The target was a DUF7793 domain-containing protein from Flavobacteriales, possibly represented by just one of its domains.

Target sequence: MFFVEMPLIEHNKFSIDLIDNNFISLVINEGETIEAEDIHEIYAGYKLLVGENDYVVAVYANPFSSMSKKAREIAANEYSSPKRRKVALISNNLSHVIILSFFMNVNRPKTPIKIFKNEADAHAWLRT

Starting minibinder sequence: NKYIKQIEFVISIYEDTKEIIEKRIKKVPDDPEALKALKEMLKEAPEAKEKAIKVILEELKKSQ

Here is the predicted structure of the unmutated complex.
Amino acid sequence: MFFVEMPLIEHNKFSIDLIDNNFISLVINEGETIEAEDIHEIYAGYKLLVGENDYVVAVYANPFSSMSKKAREIAANEYSSPKRRKVALISNNLSHVIILSFFMNVNRPKTPIKIFKNEADAHAWLRT
Amino acid sequence: NKYIKQIEFVISIYEDTKEIIEKRIKKVPDDPEALKALKEMLKEAPEAKEKAIKVILEELKKSQ
């Protein structure tokens, strides 16, 4: 269970905060599905926090969270940017690790994306 | 049911993955190593799906 007590940006489905300069945390709340309209709000939040700077993102996927096909398409097509240097997906859910690791090996996006079970490993990778 | 939604998510990711591989196979030039790799990925995709679903079903059984 991933939780941020007082995030800079709080929404009913997610929260967005800064771990460090240009180092974003996105926490997806337990049981929530990120839909197409949520993606627009998430990226507006990213821009609010980091402006035009290069940035990295740690995405924390709480239990039973997911992202719709349309939301995945919008994130990949409308919000692809070289400014987003790296994305780490952090999940304690083994089903996420299995299916998303396979998907990422097939669908090699321009932004490097990796999935991690361990937060410390994710943060270390994001800082390289 | 939240477990059903998780299974639906796994299936959705699998379907995207399969579609990408199939499109690449249709566009493969004269590169037998690339074609071989794509065919292996296509064979592996349903196995990854089934493993992920099995994990969700085991979690459901433990919750009962």

All structures were predicted, and the effect of each change was estimated by comparing modelled interfaces rather than by experiment.

Step 1 introduced Met41Gln and Ile56Thr into the binder and was predicted to leave affinity about unchanged. Residue 41 remained at the fringe of the interface, while Thr56 replaced packing against target Ser95 with a hydrogen bond. Binder Gln6 lost several hydrogen bonds, possibly offsetting that gain. The starting design remained the parent, the best design so far and the basis for further mutation.

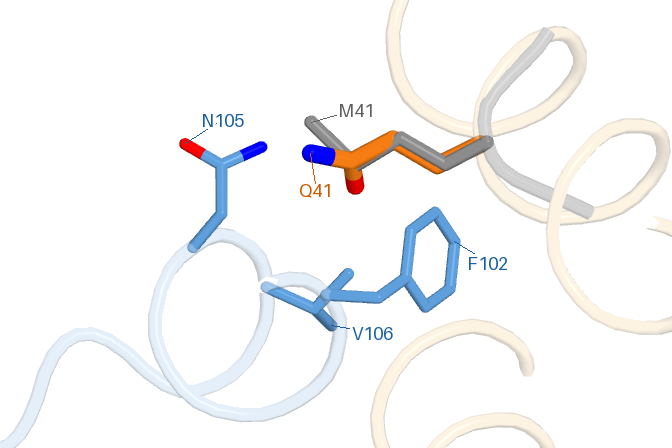
Met41Gln near target Phe102, Asn105 and Val106, with the old side chain in gray, the new one in orange and target residues in blue. Only one of the repeated predictions is pictured each time, with dashes for its possible hydrogen bonds; the text counts only contacts that most of the models share.

In step 2, Ile20Leu with Lys51Glu was computed to be neutral and was not retained. Leu20 kept contact with target Val106 and Asn107 but left Phe103, which binder Thr17 now touched. Glu51 lay against target Ile98 as lysine had, suggesting that charge mattered little there.

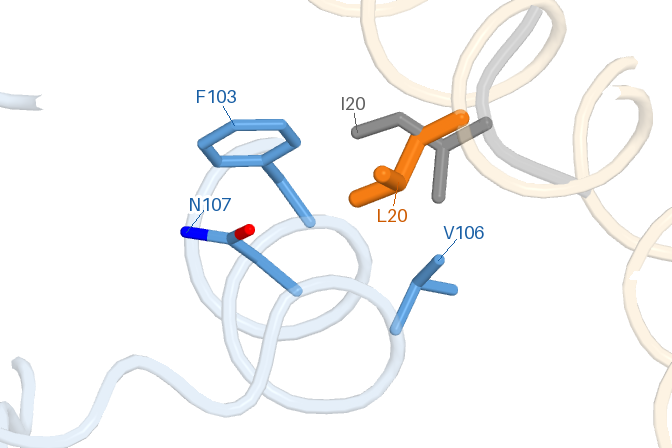
Ile20Leu beside target Phe103, Val106 and Asn107.

Step 3 combined Phe9Leu and Val55Ile, which were expected to reduce affinity sharply and were discarded. Phe9 had rested against target Ser66, Met67, His96 and Leu100, whereas the smaller leucine reached only Ser66. Ile55 preserved the contacts with target Leu94 and Ser95, so removal of the aromatic ring was the likelier cause.

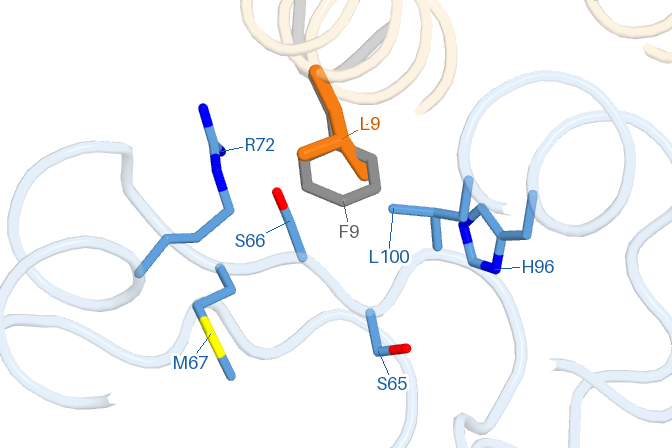
Phe9Leu among target Ser66, Met67, His96 and Leu100.

The step 4 variant, Ile13Pro with Met41Ile, was predicted to bind far more weakly and was rejected. It could not be placed reliably on the target. Ile13 had been nestled among target Arg72, Ile99, Leu100 and Phe103, while Met41 was peripheral. Proline probably both reduced this hydrophobic packing and distorted the binder's first helix.

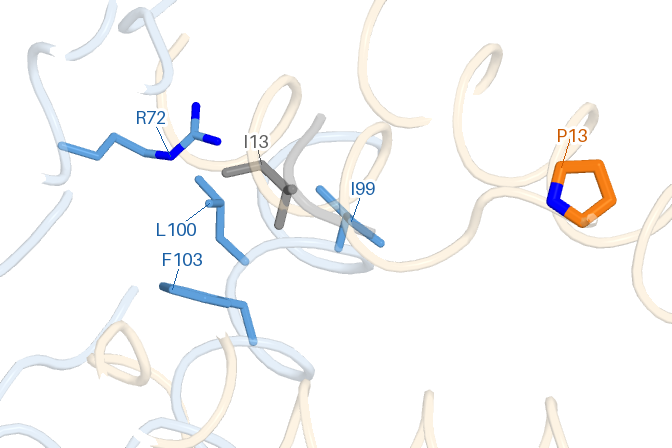
Ile13Pro superposed on the parent's pose, with target Arg72, Ile99, Leu100 and Phe103.

In step 5, Glu44Asp and Ala45Val were computed to be strongly unfavorable, and the parent was kept. Both positions still touched target Phe102, and binder Glu19 even gained a salt bridge to target Lys69, so the contacts did not explain the result. Aspartate and valine both favor helices less than the residues they replaced, which may have contributed.

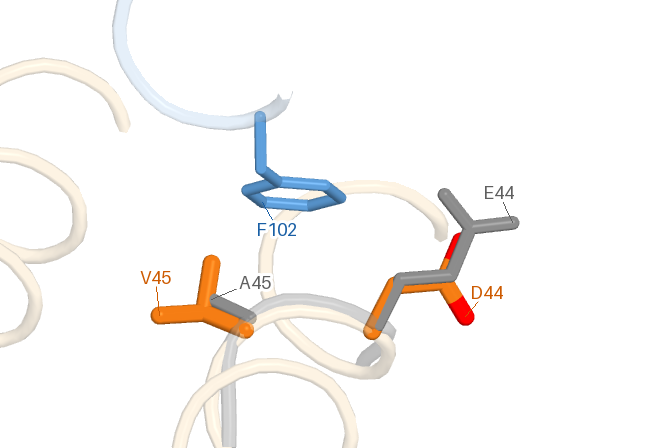
Glu44Asp and Ala45Val next to target Phe102.

Step 6 paired Gln6Asn with Met41Gln and was expected to enhance affinity, making this variant the new parent. The shorter Asn6 kept its packing on target Phe64 and its hydrogen bond to His96, but gave up bonds to Asn93 and the backbone of Phe64 and Ser65. Gln41 remained peripheral. Elsewhere, binder Lys5 gained a hydrogen bond to target Thr33 and binder Thr17 met target Phe103, while binder Phe9 left target Met67. The benefit may have come from this resettling of the first helix, although neither mutation was tested alone.

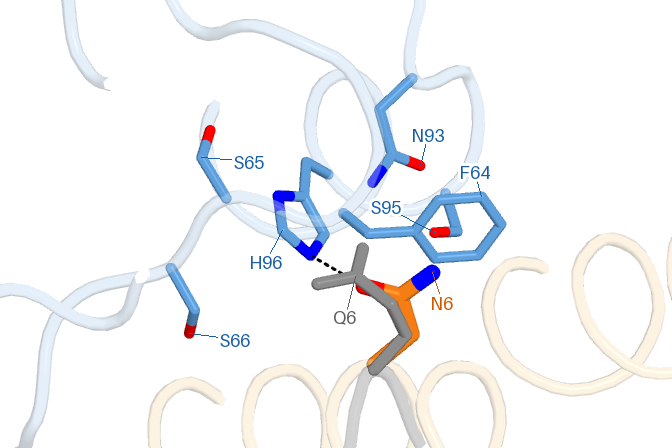
Gln6Asn with target Phe64, Ser65, Asn93 and His96.

With Arg24Ala and Ala52Arg, step 7 was predicted to bind much more weakly and was not carried forward. No dependable binding mode emerged. Alanine could not reproduce the hydrogen bonds from Arg24 to the backbone of target Val106 and Asn107, and arginine may have been too bulky where Ala52 had sat against target Ser95 and Ile98. Either change could have been responsible.

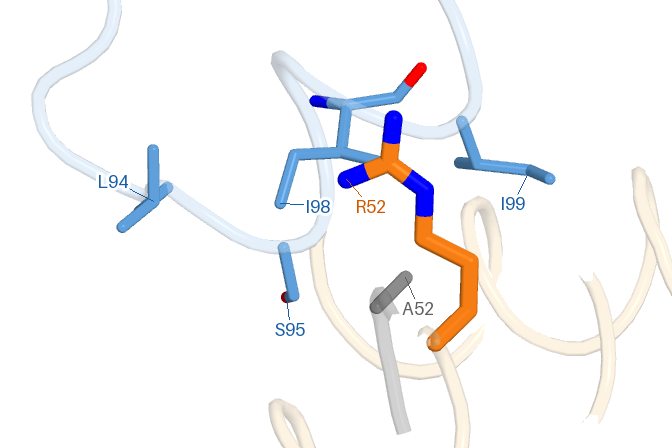
Ala52Arg overlaid on the parent's pose, near target Leu94, Ser95, Ile98 and Ile99.

Step 8, Tyr3Arg with Ala52Glu, was computed to be highly unfavorable and was also dropped. The placement of the binder was again uncertain. The pair removed the tyrosine ring from target Phe64 and put a larger, charged side chain beside target Ser95 and Ile98. Crowding at position 52 would fit both this step and the previous one.

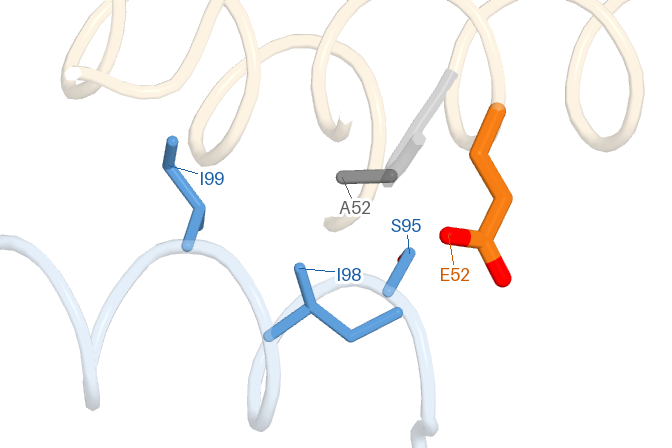
Ala52Glu overlaid on the parent's pose, near target Ser95, Ile98 and Ile99.

In step 9, Lys2Pro and Glu50Asn were expected to have little effect on affinity, and the parent stood. Pro2 touched target Phe64 as lysine had, and residue 50 had no persistent target contact in either form. Proline is generally easier to accommodate at the start of a helix than in its middle, which may explain the tolerance.

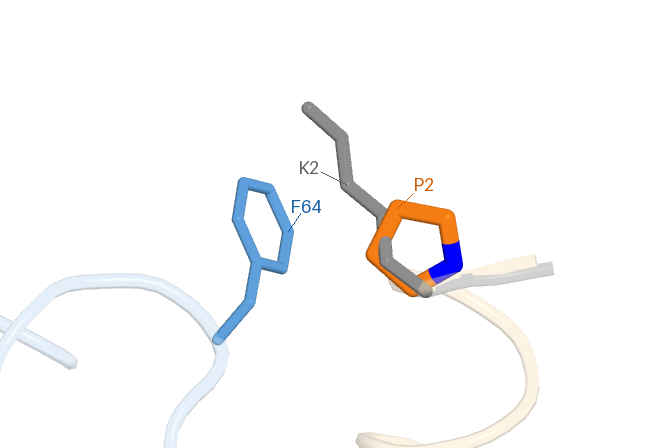
Lys2Pro beside target Phe64.

Step 10 brought Lys2Leu and Lys51Val, a variant predicted to bind about as tightly as the parent and therefore not adopted. Leu2 and Val51 maintained the contacts with target Phe64 and Ile98, respectively. The hydrocarbon portion of lysine apparently served as well as a fully hydrophobic side chain at these positions.

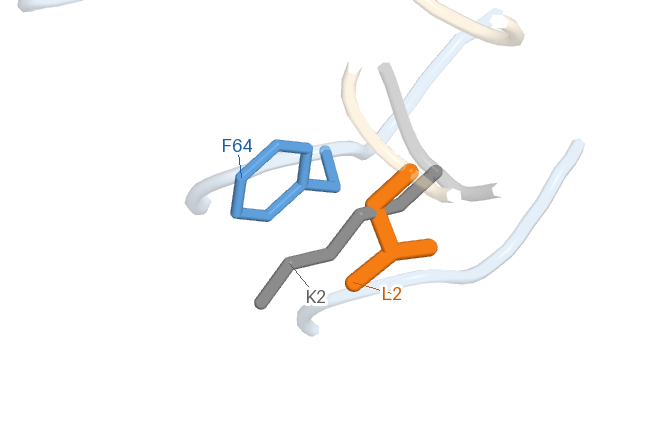
Lys2Leu beside target Phe64.

Ile20Leu and Ala52Leu, in step 11, were expected to reduce affinity greatly and were rejected. The model found no convincing arrangement of the complex. Because Ile20Leu had been tolerated in step 2, albeit in the earlier parent, suspicion fell on Ala52Leu. Positive, negative and hydrophobic replacements of Ala52 had now all accompanied this outcome, suggesting a lack of room against target Ser95 and Ile98.

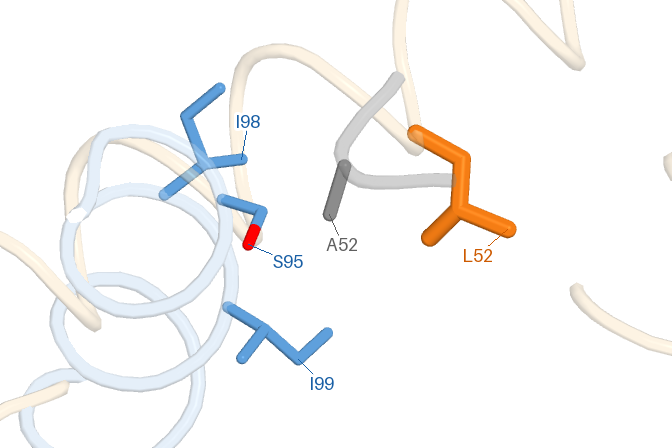
Ala52Leu superposed on the parent's pose, with target Ser95, Ile98 and Ile99.

Step 12 combined Ile20His with the reversion Gln41Met and was computed to be markedly unfavorable, so neither was kept. His20 touched target Val106 and hydrogen-bonded to Asn107 but left Phe103, while Met41 settled against target Val106. Binder Lys5 and Arg24 lost their hydrogen bonds to target Thr33 and the Asn107 backbone, respectively. Leu20 had also left Phe103 without evident cost, so the polar ring or these lost bonds were more plausible explanations.

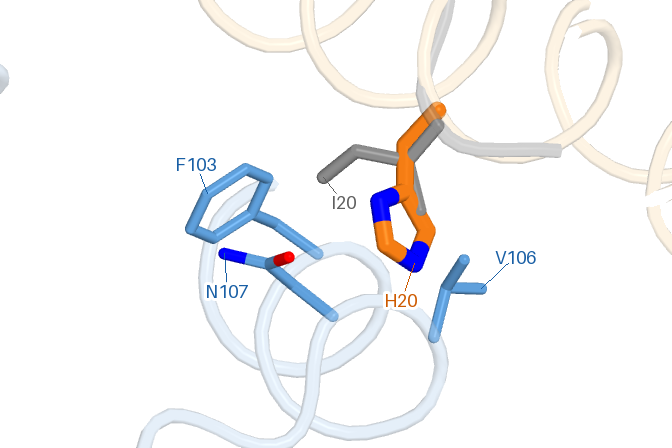
Ile20His beside target Phe103, Val106 and Asn107.

The step 13 variant, Tyr3Leu with Ile20Val, was predicted to bind more weakly and was set aside. Leu3 failed to hold the contact with target Phe64, and Val20 only grazed target Val106 and Asn107, whereas isoleucine had packed against Phe103 and Asn107. Both smaller side chains seemed to fall short of the surface, despite a new hydrogen bond from binder Asn6 to target Asn93.

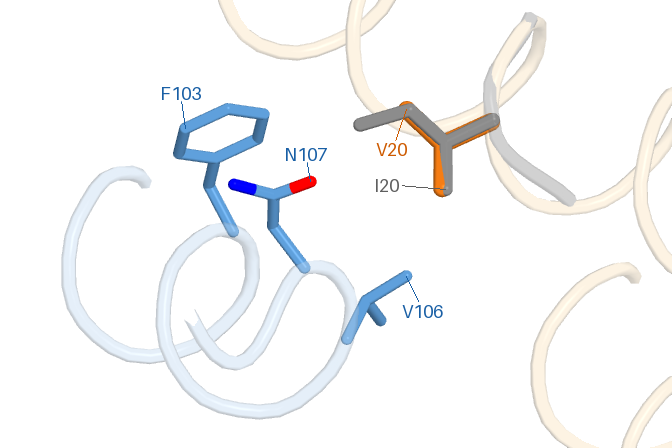
Ile20Val beside target Phe103, Val106 and Asn107.

In step 14, Lys2Val and Asp16Asn were expected to reduce affinity severely, and the parent was retained. The variant lacked a reliable bound position. Asp16 had formed salt bridges with target Lys69 and Arg72, which neutral asparagine could not supply. Since position 2 had accepted proline and leucine, loss of the negative charge was the more probable cause.

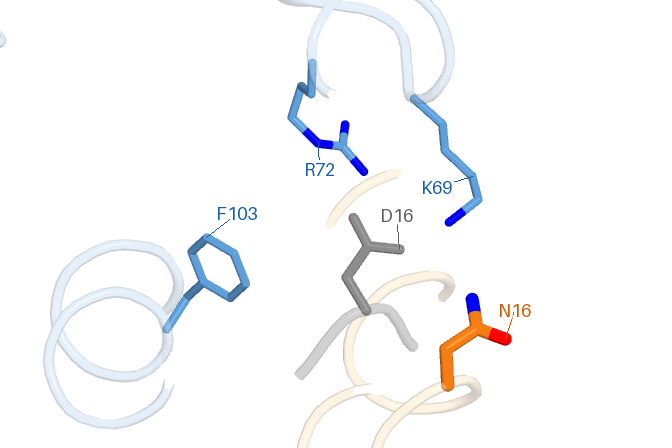
Asp16Asn overlaid on the parent's pose, with target Lys69, Arg72 and Phe103.

Step 15, Arg24Met with Ile56Leu, was computed to be very unfavorable and was discarded. Its docking was too uncertain to assign contacts. Methionine lacked the donor groups with which Arg24 had bonded to the backbone of target Val106 and Asn107. Position 56, against target Ser95, had tolerated threonine, so the missing arginine seemed the likelier cause, though an effect of leucine could not be excluded.

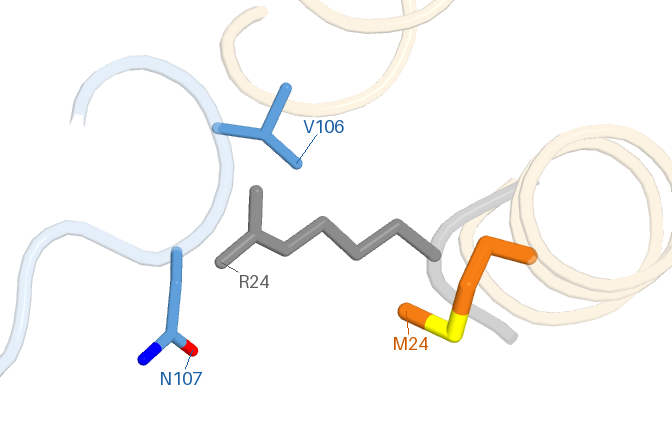
Arg24Met superposed on the parent's pose, near target Val106 and Asn107.

With Tyr3Arg and Lys5Phe, step 16 was predicted to bind far more weakly and was not pursued. Arg3 made no lasting target contact. Phe5 packed on target Phe64, which Tyr3 had covered, but forfeited the lysine's hydrogen bonds to target Thr33 and the Gly31 backbone. Binder Ser12 also lost its bond to target Arg72. The new ring and a few contacts gained elsewhere apparently could not compensate.

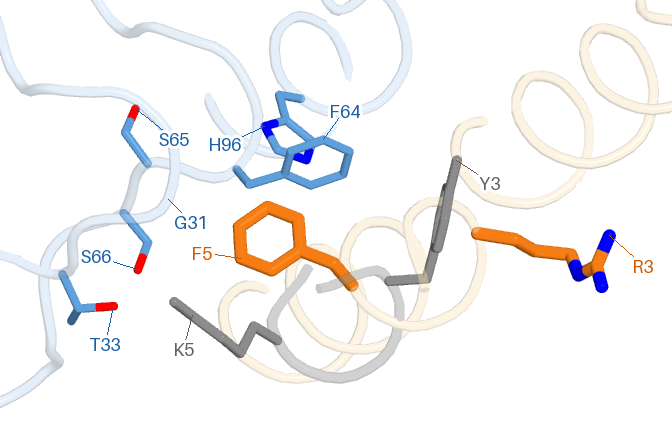
Lys5Phe and Tyr3Arg with target Gly31, Thr33 and Phe64.

In step 17, Pro46Val and Val55Ile were expected to enhance affinity, and both were kept. Residue 46 had no persistent target contact before or after, but removing proline may have regularized the second helix. Ile55 presented a slightly larger side chain to the same target residues, Leu94 and Ser95. Binder Asp16 gained packing on target Phe103, while binder Thr17, Arg24 and Ala52 each lost a contact, leaving no clear explanation in the contacts alone. The result also supported Phe9Leu as the main liability in step 3.

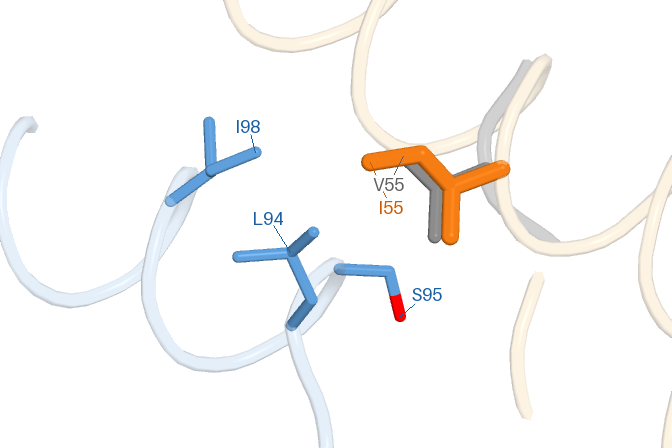
Val55Ile beside target Leu94, Ser95 and Ile98.

The best design overall carried Gln6Asn, Met41Gln, Pro46Val and Val55Ile. Its interface was modelled with confidence, and it was predicted to bind more tightly than the starting design.

Final binder sequence: NKYIKNIEFVISIYEDTKEIIEKRIKKVPDDPEALKALKEQLKEAVEAKEKAIKIILEELKKSQ

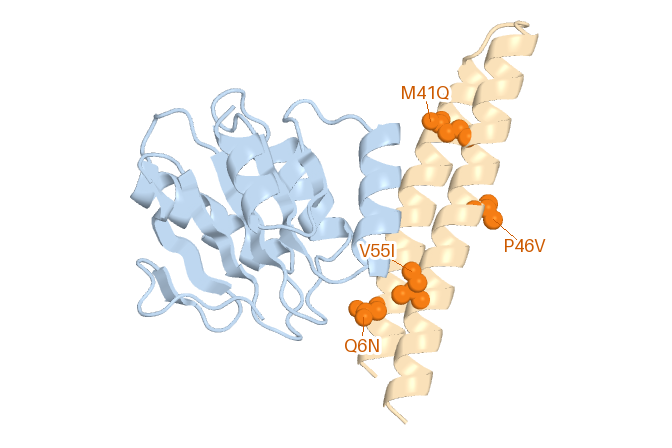
The final complex, with the target in pale blue, the binder in pale orange and side chains differing from the start as orange spheres.

With every step pairing two mutations, individual preferences remained inferences. The predictions favored a first helix covering the target's hydrophobic patch, with aromatic Phe9 on His96 and Leu100, aliphatic Ile13 on Ile99, Leu100 and Phe103, and isoleucine or leucine at binder position 20 near target Val106 and Asn107. Around this core, they favored binder Tyr3 on target Phe64, binder Lys5 and Asn6 hydrogen-bonded to target Thr33 and His96, a negative charge at binder position 16 facing target Lys69 and Arg72, and binder Arg24 bonded to the target backbone at Val106.

On the second helix, the predictions favored keeping binder Glu44 and Ala45 against target Phe102, a small alanine at binder position 52 against target Ser95, and a branched hydrophobic residue at binder position 55 against target Leu94 and Ser95. Binder positions 2 and 51 appeared permissive. The changes to avoid were enlarging Ala52, shrinking the side chains at positions 3, 9 or 20, neutralizing Asp16, removing the donor groups of Lys5 or Arg24, and placing proline in the middle of a helix.